Q: The target offers a lysine that a binder can approach in several ways at once: by lying against it, by bonding to it through the backbone, or by pairing with its charge. What are the two proteins?

A: The target is a bacterial HPr domain-containing protein; HPr proteins are best known as phosphate carriers in bacterial sugar uptake. The binder is a nanobody of 118 residues, numbered here straight along the chain rather than by an antibody scheme.

Target sequence: MQDSVTRKYVILLDAGVHVRTALTISKLSEKFESKLFIGKDGEEISFDSPLGLLTLGISKGDEISVRIQGVDSLELARAFDKLVEENFGE

Starting nanobody sequence: QVQLQESGGGLVQAGGSLRLSCAASGYSISRLDVGWYRQAPGKEREFVAAILTSGSTYYADSVKGRFTISRDNAKNTVYLQMNSLKPEDTAVYYCAAAENILRGLDYWGQGTQVTVSS

A model of the two together, with the target as the first chain:
Amino acid sequence: MQDSVTRKYVILLDAGVHVRTALTISKLSEKFESKLFIGKDGEEISFDSPLGLLTLGISKGDEISVRIQGVDSLELARAFDKLVEENFGE
Amino acid sequence: QVQLQESGGGLVQAGGSLRLSCAASGYSISRLDVGWYRQAPGKEREFVAAILTSGSTYYADSVKGRFTISRDNAKNTVYLQMNSLKPEDTAVYYCAAAENILRGLDYWGQGTQVTVSS
Repeated sequence: MQDSVTRKYVILLDAGVHVRTALTISKLSEKFESKLFIGKDGEEISFDSPLGLLTLGISKGDEISVRIQGVDSLELARAFDKLVEENFGE
Repeated sequence: QVQLQESGGGLVQAGGSLRLSCAASGYSISRLDVGWYRQAPGKEREFVAAILTSGSTYYADSVKGRFTISRDNAKNTVYLQMNSLKPEDTAVYYCAAAENILRGLDYWGQGTQVTVSS
């Protein structure tokens, strides 16, 4: 059974989540074995590519869920927490 | 325990103005990030505006230029000044707060109805 961690975040990027943000998340995700599942309004997607994330239509002020599954899930969660606190470097 | 109470809703003609209040009790509003969200019947709840403890403000594109969020620490209250109101602004408005909004919202008010007639 793989470890699983779930987090909630409010996105405060002016343009919401779009290509630059999705690429930043992809770059982070590549450092870990765990998989990301990102949800909004009860719809969840597996984060396989930056483009898939854009289909959720995440706007400024939206709350998202991030479910992280894998052997290093806690480590990825901590890195994701930091990325959000830095407003995705934007 | 933080409690939030909205007030100031009502019926107003298109083009009119209202000021919503979000009064906090049990905690200092100066230590909270505060947001306004709204929900019209049959629609998803949507972001309206936020004011962070830093003083930074954020607005949904649909309200930018028309709505202003502000904080009065002496009254332990956050305000949403709504100008140039449109029928599309009709919704229940909720005040929400957290010590760090980026990590999710922890506290919610019960909501106040705003109805904008044409």

Q: So the lysine is the target's Lys60. What surrounds it in the starting design, and how solid is this picture?

A: The binder's Phe47 lies against Lys60, and Tyr59 bonds to it through the backbone. Nearby, the CDR3 loop runs along the target's Val10 and Leu12 towards the acidic Asp81 and Glu85. Structures and outcomes alike are computed: no laboratory affinity measurement supports any verdict here.

Q: Take Arg103 of the binder, in CDR3. It rests on the target's Tyr9 and Asp81 and forms salt bridges with Asp81 and Glu85, though the target's Arg7, also positive, is close. Is the R103V mutant worth pursuing for binding?

A: No, it is predicted to bind far worse, so the starting design remains the best. The model gives no pose reliable enough to read new contacts from. Valine is much shorter than arginine, so it probably can't cover the same surface.

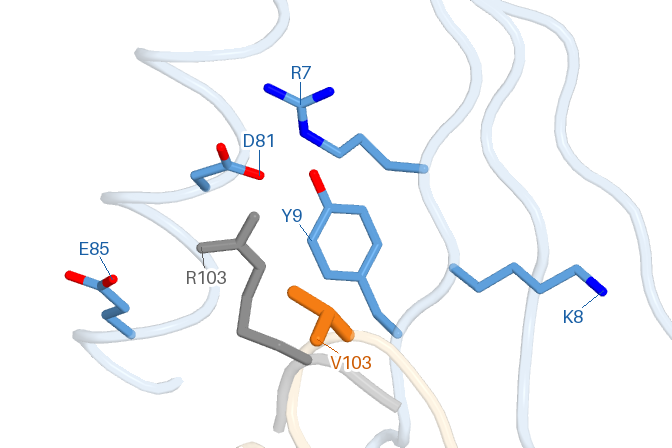
Close-up of R103V, with the old side chain in gray, the new one in orange and the target's Arg7, Lys8, Tyr9, Asp81 and Glu85 in blue. Dashes in these pictures mark polar contacts in a single prediction; the discussion ignores those that don't recur across predictions.

Q: The same arginine, with the same contacts, is replaced by methionine in the next mutant. How does binding shift, if at all, with R103M?

A: It shifts upward in the predictions, and R103M is carried forward. Met103 gives up the salt bridges but lies against Tyr9, Asp81, Val84 and Glu85. A likely reason is that methionine keeps much of arginine's length without setting a positive charge near Arg7.

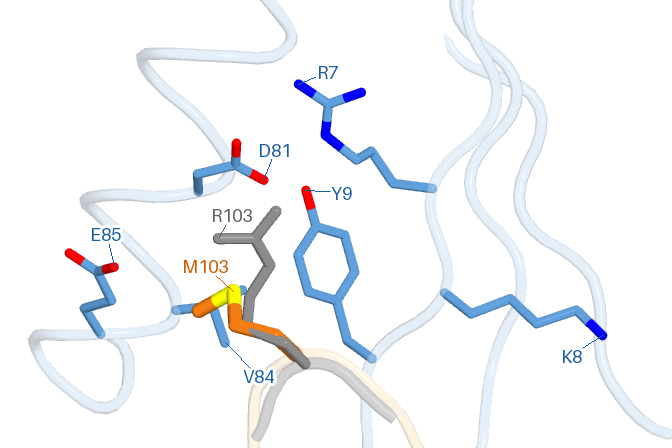
Close-up of R103M, with the target's Arg7, Lys8, Tyr9, Asp81, Val84 and Glu85.

Q: Next door in CDR3 is the binder's Leu102. Its backbone pairs with the backbone of the target's Val10, and it also sits against Leu12. Does L102R make this a weaker binder of the target?

A: No, a stronger one, by prediction, and the best design so far now carries both R103M and L102R. Arg102 keeps the backbone pairing and the Leu12 contact, reaches Val84 and hydrogen-bonds to Asn87. Elsewhere, the binder's Asp61 gains a salt bridge with Lys60. Arginine's long polar side chain can plausibly use Asn87 in a way leucine can't, but the contacts don't show how much each gain matters.

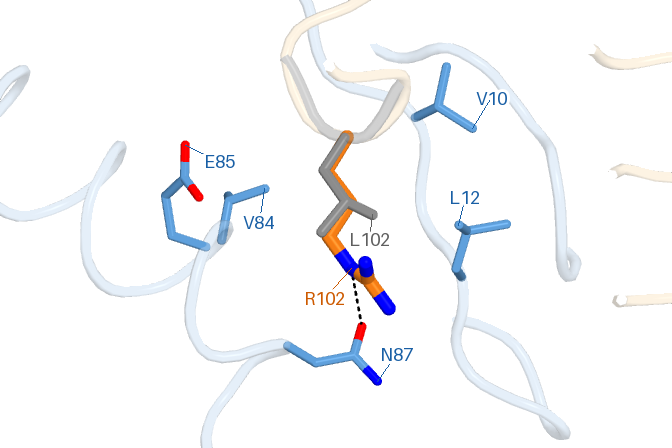
Close-up of L102R, with the target's Val10, Leu12, Val84, Glu85 and Asn87.

Q: Asn100, at the start of this CDR3 stretch, makes only marginal contact with the target's Glu85. With N100K, is binding to the target tightened or loosened?

A: Loosened, and by a large margin, in the model's estimate; the edit is dropped. Lys100 does form a salt bridge with Glu85, as opposite charges should. The one between Asp61 and Lys60 disappears, which may contribute, but the contacts don't fully explain so large a fall.

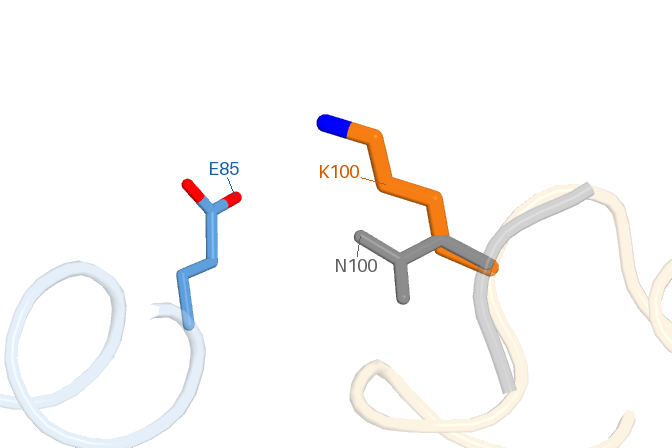
Close-up of N100K, with the target's Glu85.

Q: Ile101 of the binder, also in CDR3, sits against the target's Val10, one greasy side chain on another. Is I101T likely to make the binder stickier toward the target?

A: No, it is likely far less sticky, according to the predictions, and Ile101 stays. No trustworthy pose comes out, so Thr101 has no contacts to describe. Threonine is smaller and more polar than isoleucine, which probably suits a greasy neighbor like Val10 less well.

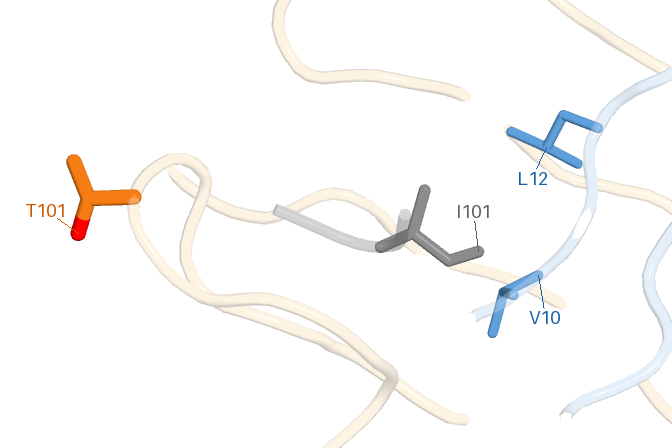
Close-up of I101T, laid onto the earlier design's pose, with the target's Val10 and Leu12.

Q: Serine is smaller still, and it would take over the same place against Val10. Is the I101S mutant worth pursuing for binding?

A: No, the prediction is again far worse binding, and the best design so far is unchanged. As with threonine, the model can't place the mutant with confidence. The loss of greasy bulk is the likely common factor.

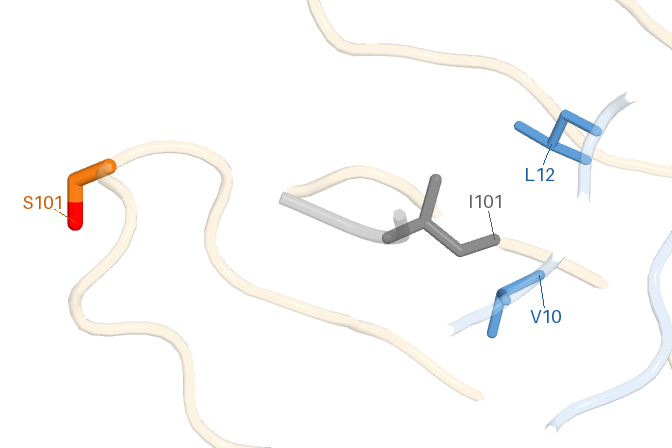
Close-up of I101S, laid onto the earlier design's pose, with the target's Val10 and Leu12.

Q: Move to CDR2. Tyr59 of the binder makes a hydrogen bond to the target's Lys60 through its backbone, and no side-chain contact is seen. How does binding shift, if at all, with Y59R?

A: It doesn't shift appreciably in the predictions, so the edit isn't adopted. Arg59 makes the same backbone hydrogen bond to Lys60. Since the contact belongs to the backbone, the side chain probably matters little.

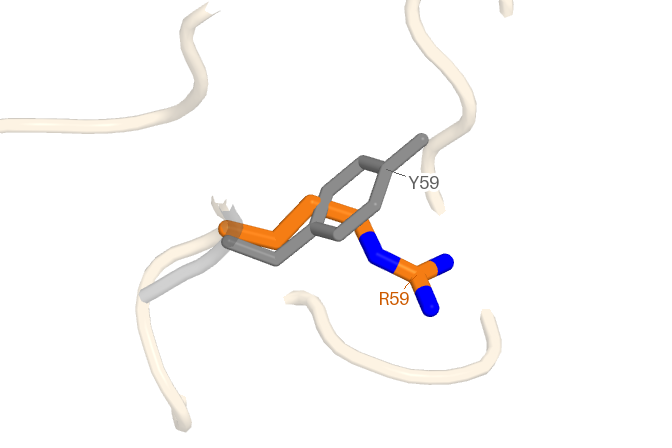
Close-up of Y59R, where no target residue is close enough to be drawn.

Q: Back to Asn100, on the fringe of the contact near Glu85. This mutant brings in a negative charge instead of a positive one. Does N100D make this a weaker binder of the target?

A: Yes, weaker, as computed, though the drop is less severe than with lysine. Asn100 is kept. Asp100 has the same slight contact with Glu85, and two negative charges close together would be expected to repel. Taken with N100K, this suggests that a charge of either sign is unwelcome here.

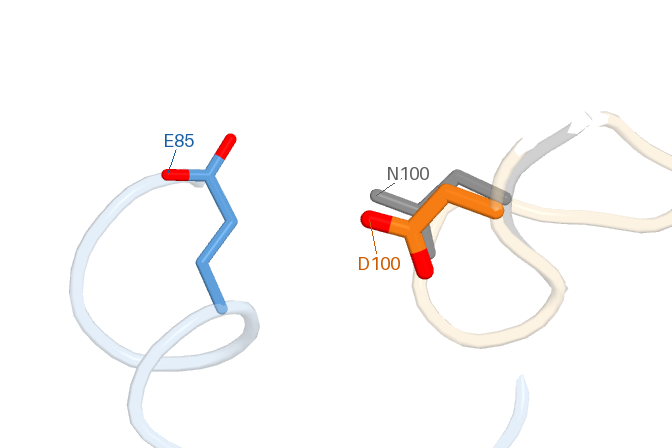
Close-up of N100D, with the target's Glu85.

Q: Arg102 now pairs with Val10 through its backbone, lies along Leu12 and Val84, and hydrogen-bonds to Asn87. With R102W, is binding to the target tightened or loosened?

A: Loosened, and heavily, by the model's reckoning; Arg102 stays. Trp102 keeps the backbone pairing and touches Leu12, Val84, Glu85 and Asn87, while the binder's Phe47 newly reaches Leu12. But the hydrogen bond to Asn87 is gone, as are the salt bridge from Asp61 to Lys60 and the contact of the binder's Glu44 with the target's Asp41. More surface contact doesn't seem to make up for the lost polar ones.

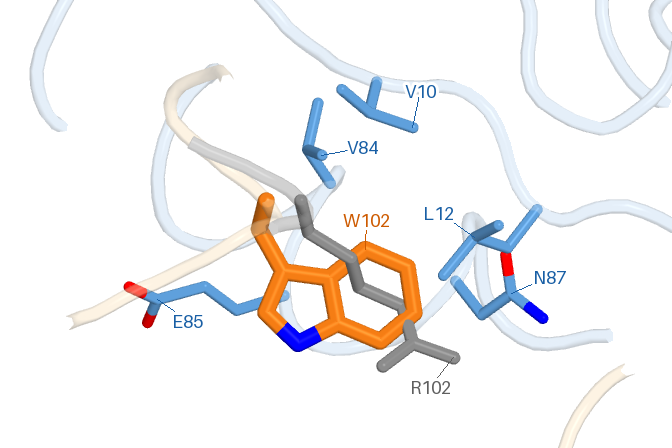
Close-up of R102W, with the target's Val10, Leu12, Val84, Glu85 and Asn87.

Q: Methionine is slimmer than tryptophan and, like it, has no charge. It would replace the same arginine and the same contacts. Is R102M likely to make the binder stickier toward the target?

A: No, likely far less sticky, on these predictions, so the best design so far stands. Met102 holds the backbone pairing with Val10 and rests on Leu12, Val84 and Asn87. Once more the hydrogen bond to Asn87 and the Asp61 salt bridge are both missing. Losing arginine's polar, charged end is the likely problem, whatever the size of its replacement.

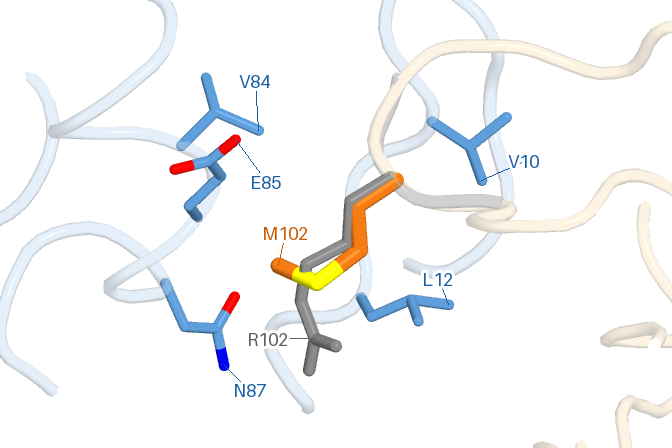
Close-up of R102M, with the target's Val10, Leu12, Val84, Glu85 and Asn87.

Q: At Tyr59, whose backbone bonds to Lys60, another mutant carries a negative charge. Is Y59E worth pursuing for binding?

A: Not for binding; the prediction is about the same, and Tyr59 is retained. Glu59 keeps the backbone hydrogen bond and gains no salt bridge with Lys60. Opposite charges help only if they meet, and here they apparently don't.

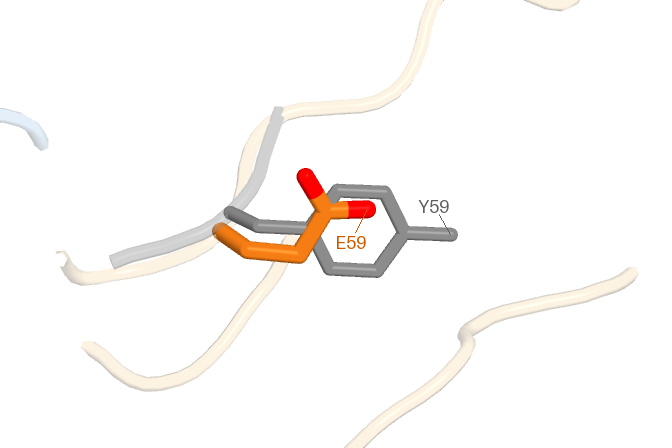
Close-up of Y59E, where no target residue is close enough to be drawn.

Q: Leu105, towards the end of CDR3, lies against the target's Val10 and makes a backbone hydrogen bond to Glu63. How does binding shift, if at all, with L105Y?

A: It shifts downward in the predictions, so Leu105 stays. Tyr105 still rests on Val10, but the backbone bond to Glu63 is lost, and the neighboring Ile101 swaps its contact with Val10 for one with Leu12. The bulkier ring may be disturbing how this part of the loop sits.

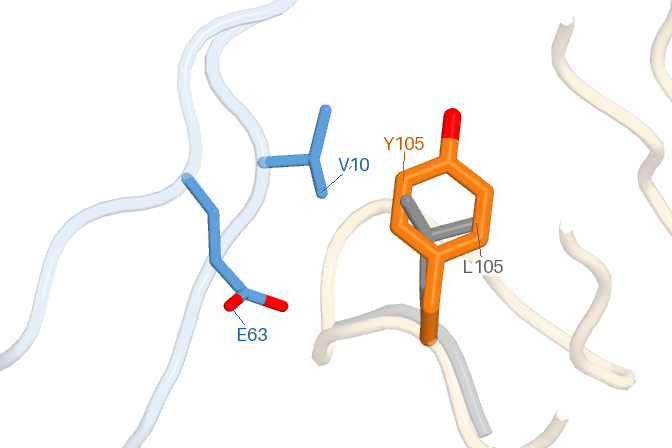
Close-up of L105Y, with the target's Val10 and Glu63.

Q: Ile101, against Val10, has so far been exchanged only for smaller, more polar residues. This mutant goes large and aromatic. Does I101W make this a weaker binder of the target?

A: Yes, far weaker, as modelled, and the edit isn't kept. Trp101 touches both Val10 and Leu12, more than isoleucine does, so the contact list doesn't account for the loss. Tryptophan's size is a possible culprit.

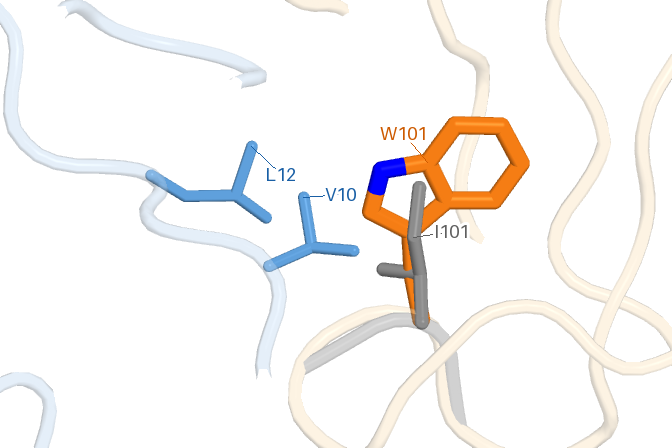
Close-up of I101W, with the target's Val10 and Leu12.

Q: Tyr59 again, with its backbone bond to Lys60, now exchanged for a greasy residue. With Y59L, is binding to the target tightened or loosened?

A: Seemingly neither; predicted binding is about the same, and the edit isn't carried forward. Leu59 keeps the backbone bond. Around it, Tyr58 of the binder comes to rest on Lys60, while Tyr37 loses its packing against the target's Gly61 and Leu105 its backbone bond to Glu63. These changes have no clear net effect.

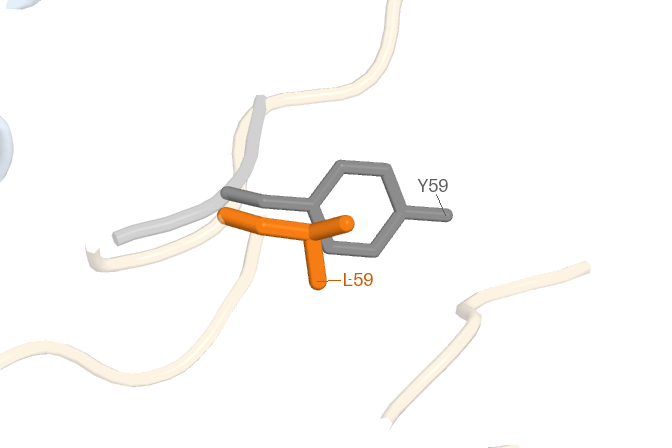
Close-up of Y59L, where no target residue is close enough to be drawn.

Q: Phenylalanine is greasy and smaller than tryptophan. In place of Ile101, which sits on Val10, is I101F likely to make the binder stickier toward the target?

A: No, likely far less sticky, the predictions say, and Ile101 holds its place. Phe101 still lies against Val10, so contact with that residue isn't enough. An aromatic ring may simply be the wrong shape for this spot.

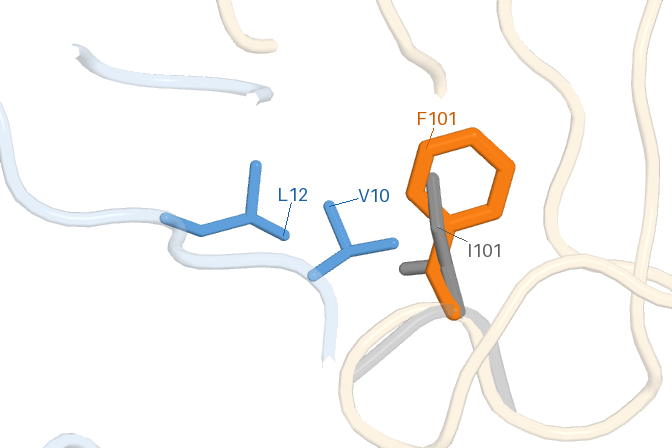
Close-up of I101F, with the target's Val10 and Leu12.

Q: Met103 now rests on Tyr9, Val84 and Glu85. This mutant restores the original arginine, but beside Arg102 rather than Leu102. Is M103R worth pursuing for binding?

A: No, it is predicted to bind far worse, and Met103 remains. Arg103 touches Tyr9 and Asp81 and regains a salt bridge with Asp81, but it again sits close to the like charge of Arg7. That repulsion probably costs more than the salt bridge returns.

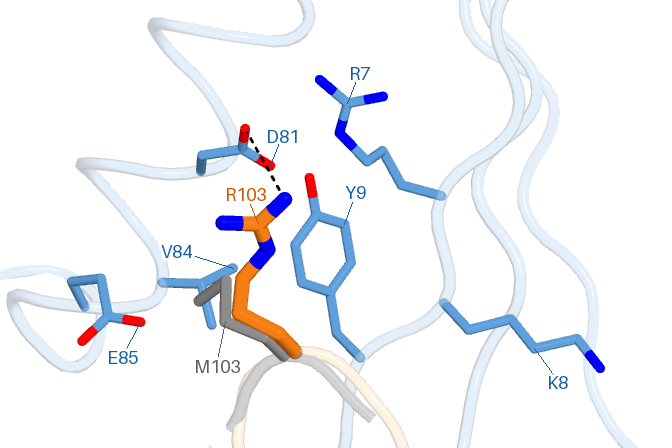
Close-up of M103R, with the target's Arg7, Lys8, Tyr9, Asp81, Val84 and Glu85.

Q: One more exchange for Ile101 and its contact with Val10: alanine, small but not polar. How does binding shift, if at all, with I101A?

A: It shifts downward, and a long way, in the predictions; the best design so far is unchanged. No dependable pose emerges. Alanine lacks polarity but also bulk, so it probably leaves Val10 poorly covered.

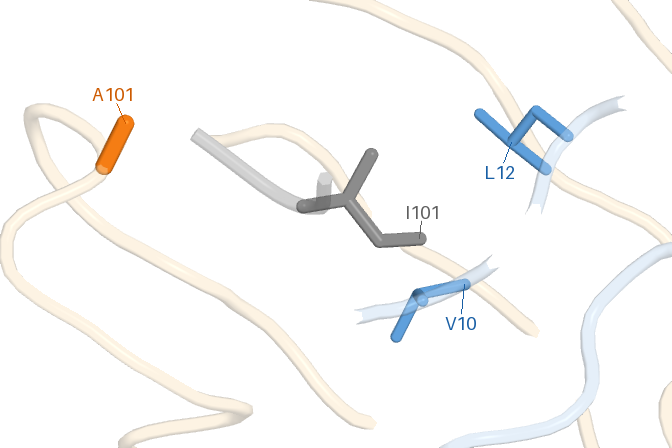
Close-up of I101A, laid onto the earlier design's pose, with the target's Val10 and Leu12.

Q: Which design is the overall best, then?

A: The one with R103M and L102R together, predicted to bind far better than the starting design.

Final nanobody sequence: QVQLQESGGGLVQAGGSLRLSCAASGYSISRLDVGWYRQAPGKEREFVAAILTSGSTYYADSVKGRFTISRDNAKNTVYLQMNSLKPEDTAVYYCAAAENIRMGLDYWGQGTQVTVSS

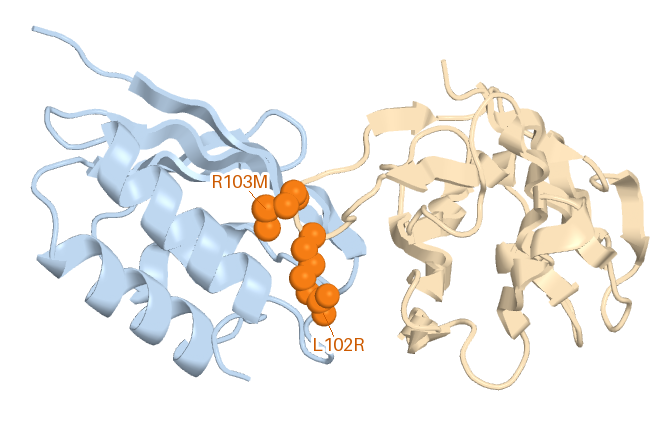
The whole final complex, with the target in pale blue, the binder in pale orange and the side chains that differ from the start as orange spheres.

Q: What does this target want from a binder?

A: The predictions favor a CDR3 in which each position has its own job. Position 101, against Val10, favors isoleucine: smaller residues and aromatic ones all fall far behind, so both size and shape seem to matter. Position 102 favors a long, positively charged side chain that can lie along Leu12 and Val84 and hydrogen-bond to Asn87; leucine, methionine and tryptophan all do less well. Position 103 favors a long, uncharged side chain such as methionine over Tyr9, Val84 and Glu85. Valine looks too short, and arginine brings a positive charge close to Arg7.

At position 100, near Glu85, a neutral asparagine is preferred to either charge, even one that forms a salt bridge. Leucine at 105 does better than tyrosine, the only alternative tried. Position 59 tolerates very different side chains, since its bond to Lys60 comes from the backbone, so it is a poor place to look for gains. Asp61, which pairs with Lys60 in the final design, may help, but no edit tests it directly.

The main thing to avoid is judging an edit by a single new contact. Lysine at 100 gains a salt bridge and tryptophan at 101 touches more of the target, yet both are predicted to bind far worse.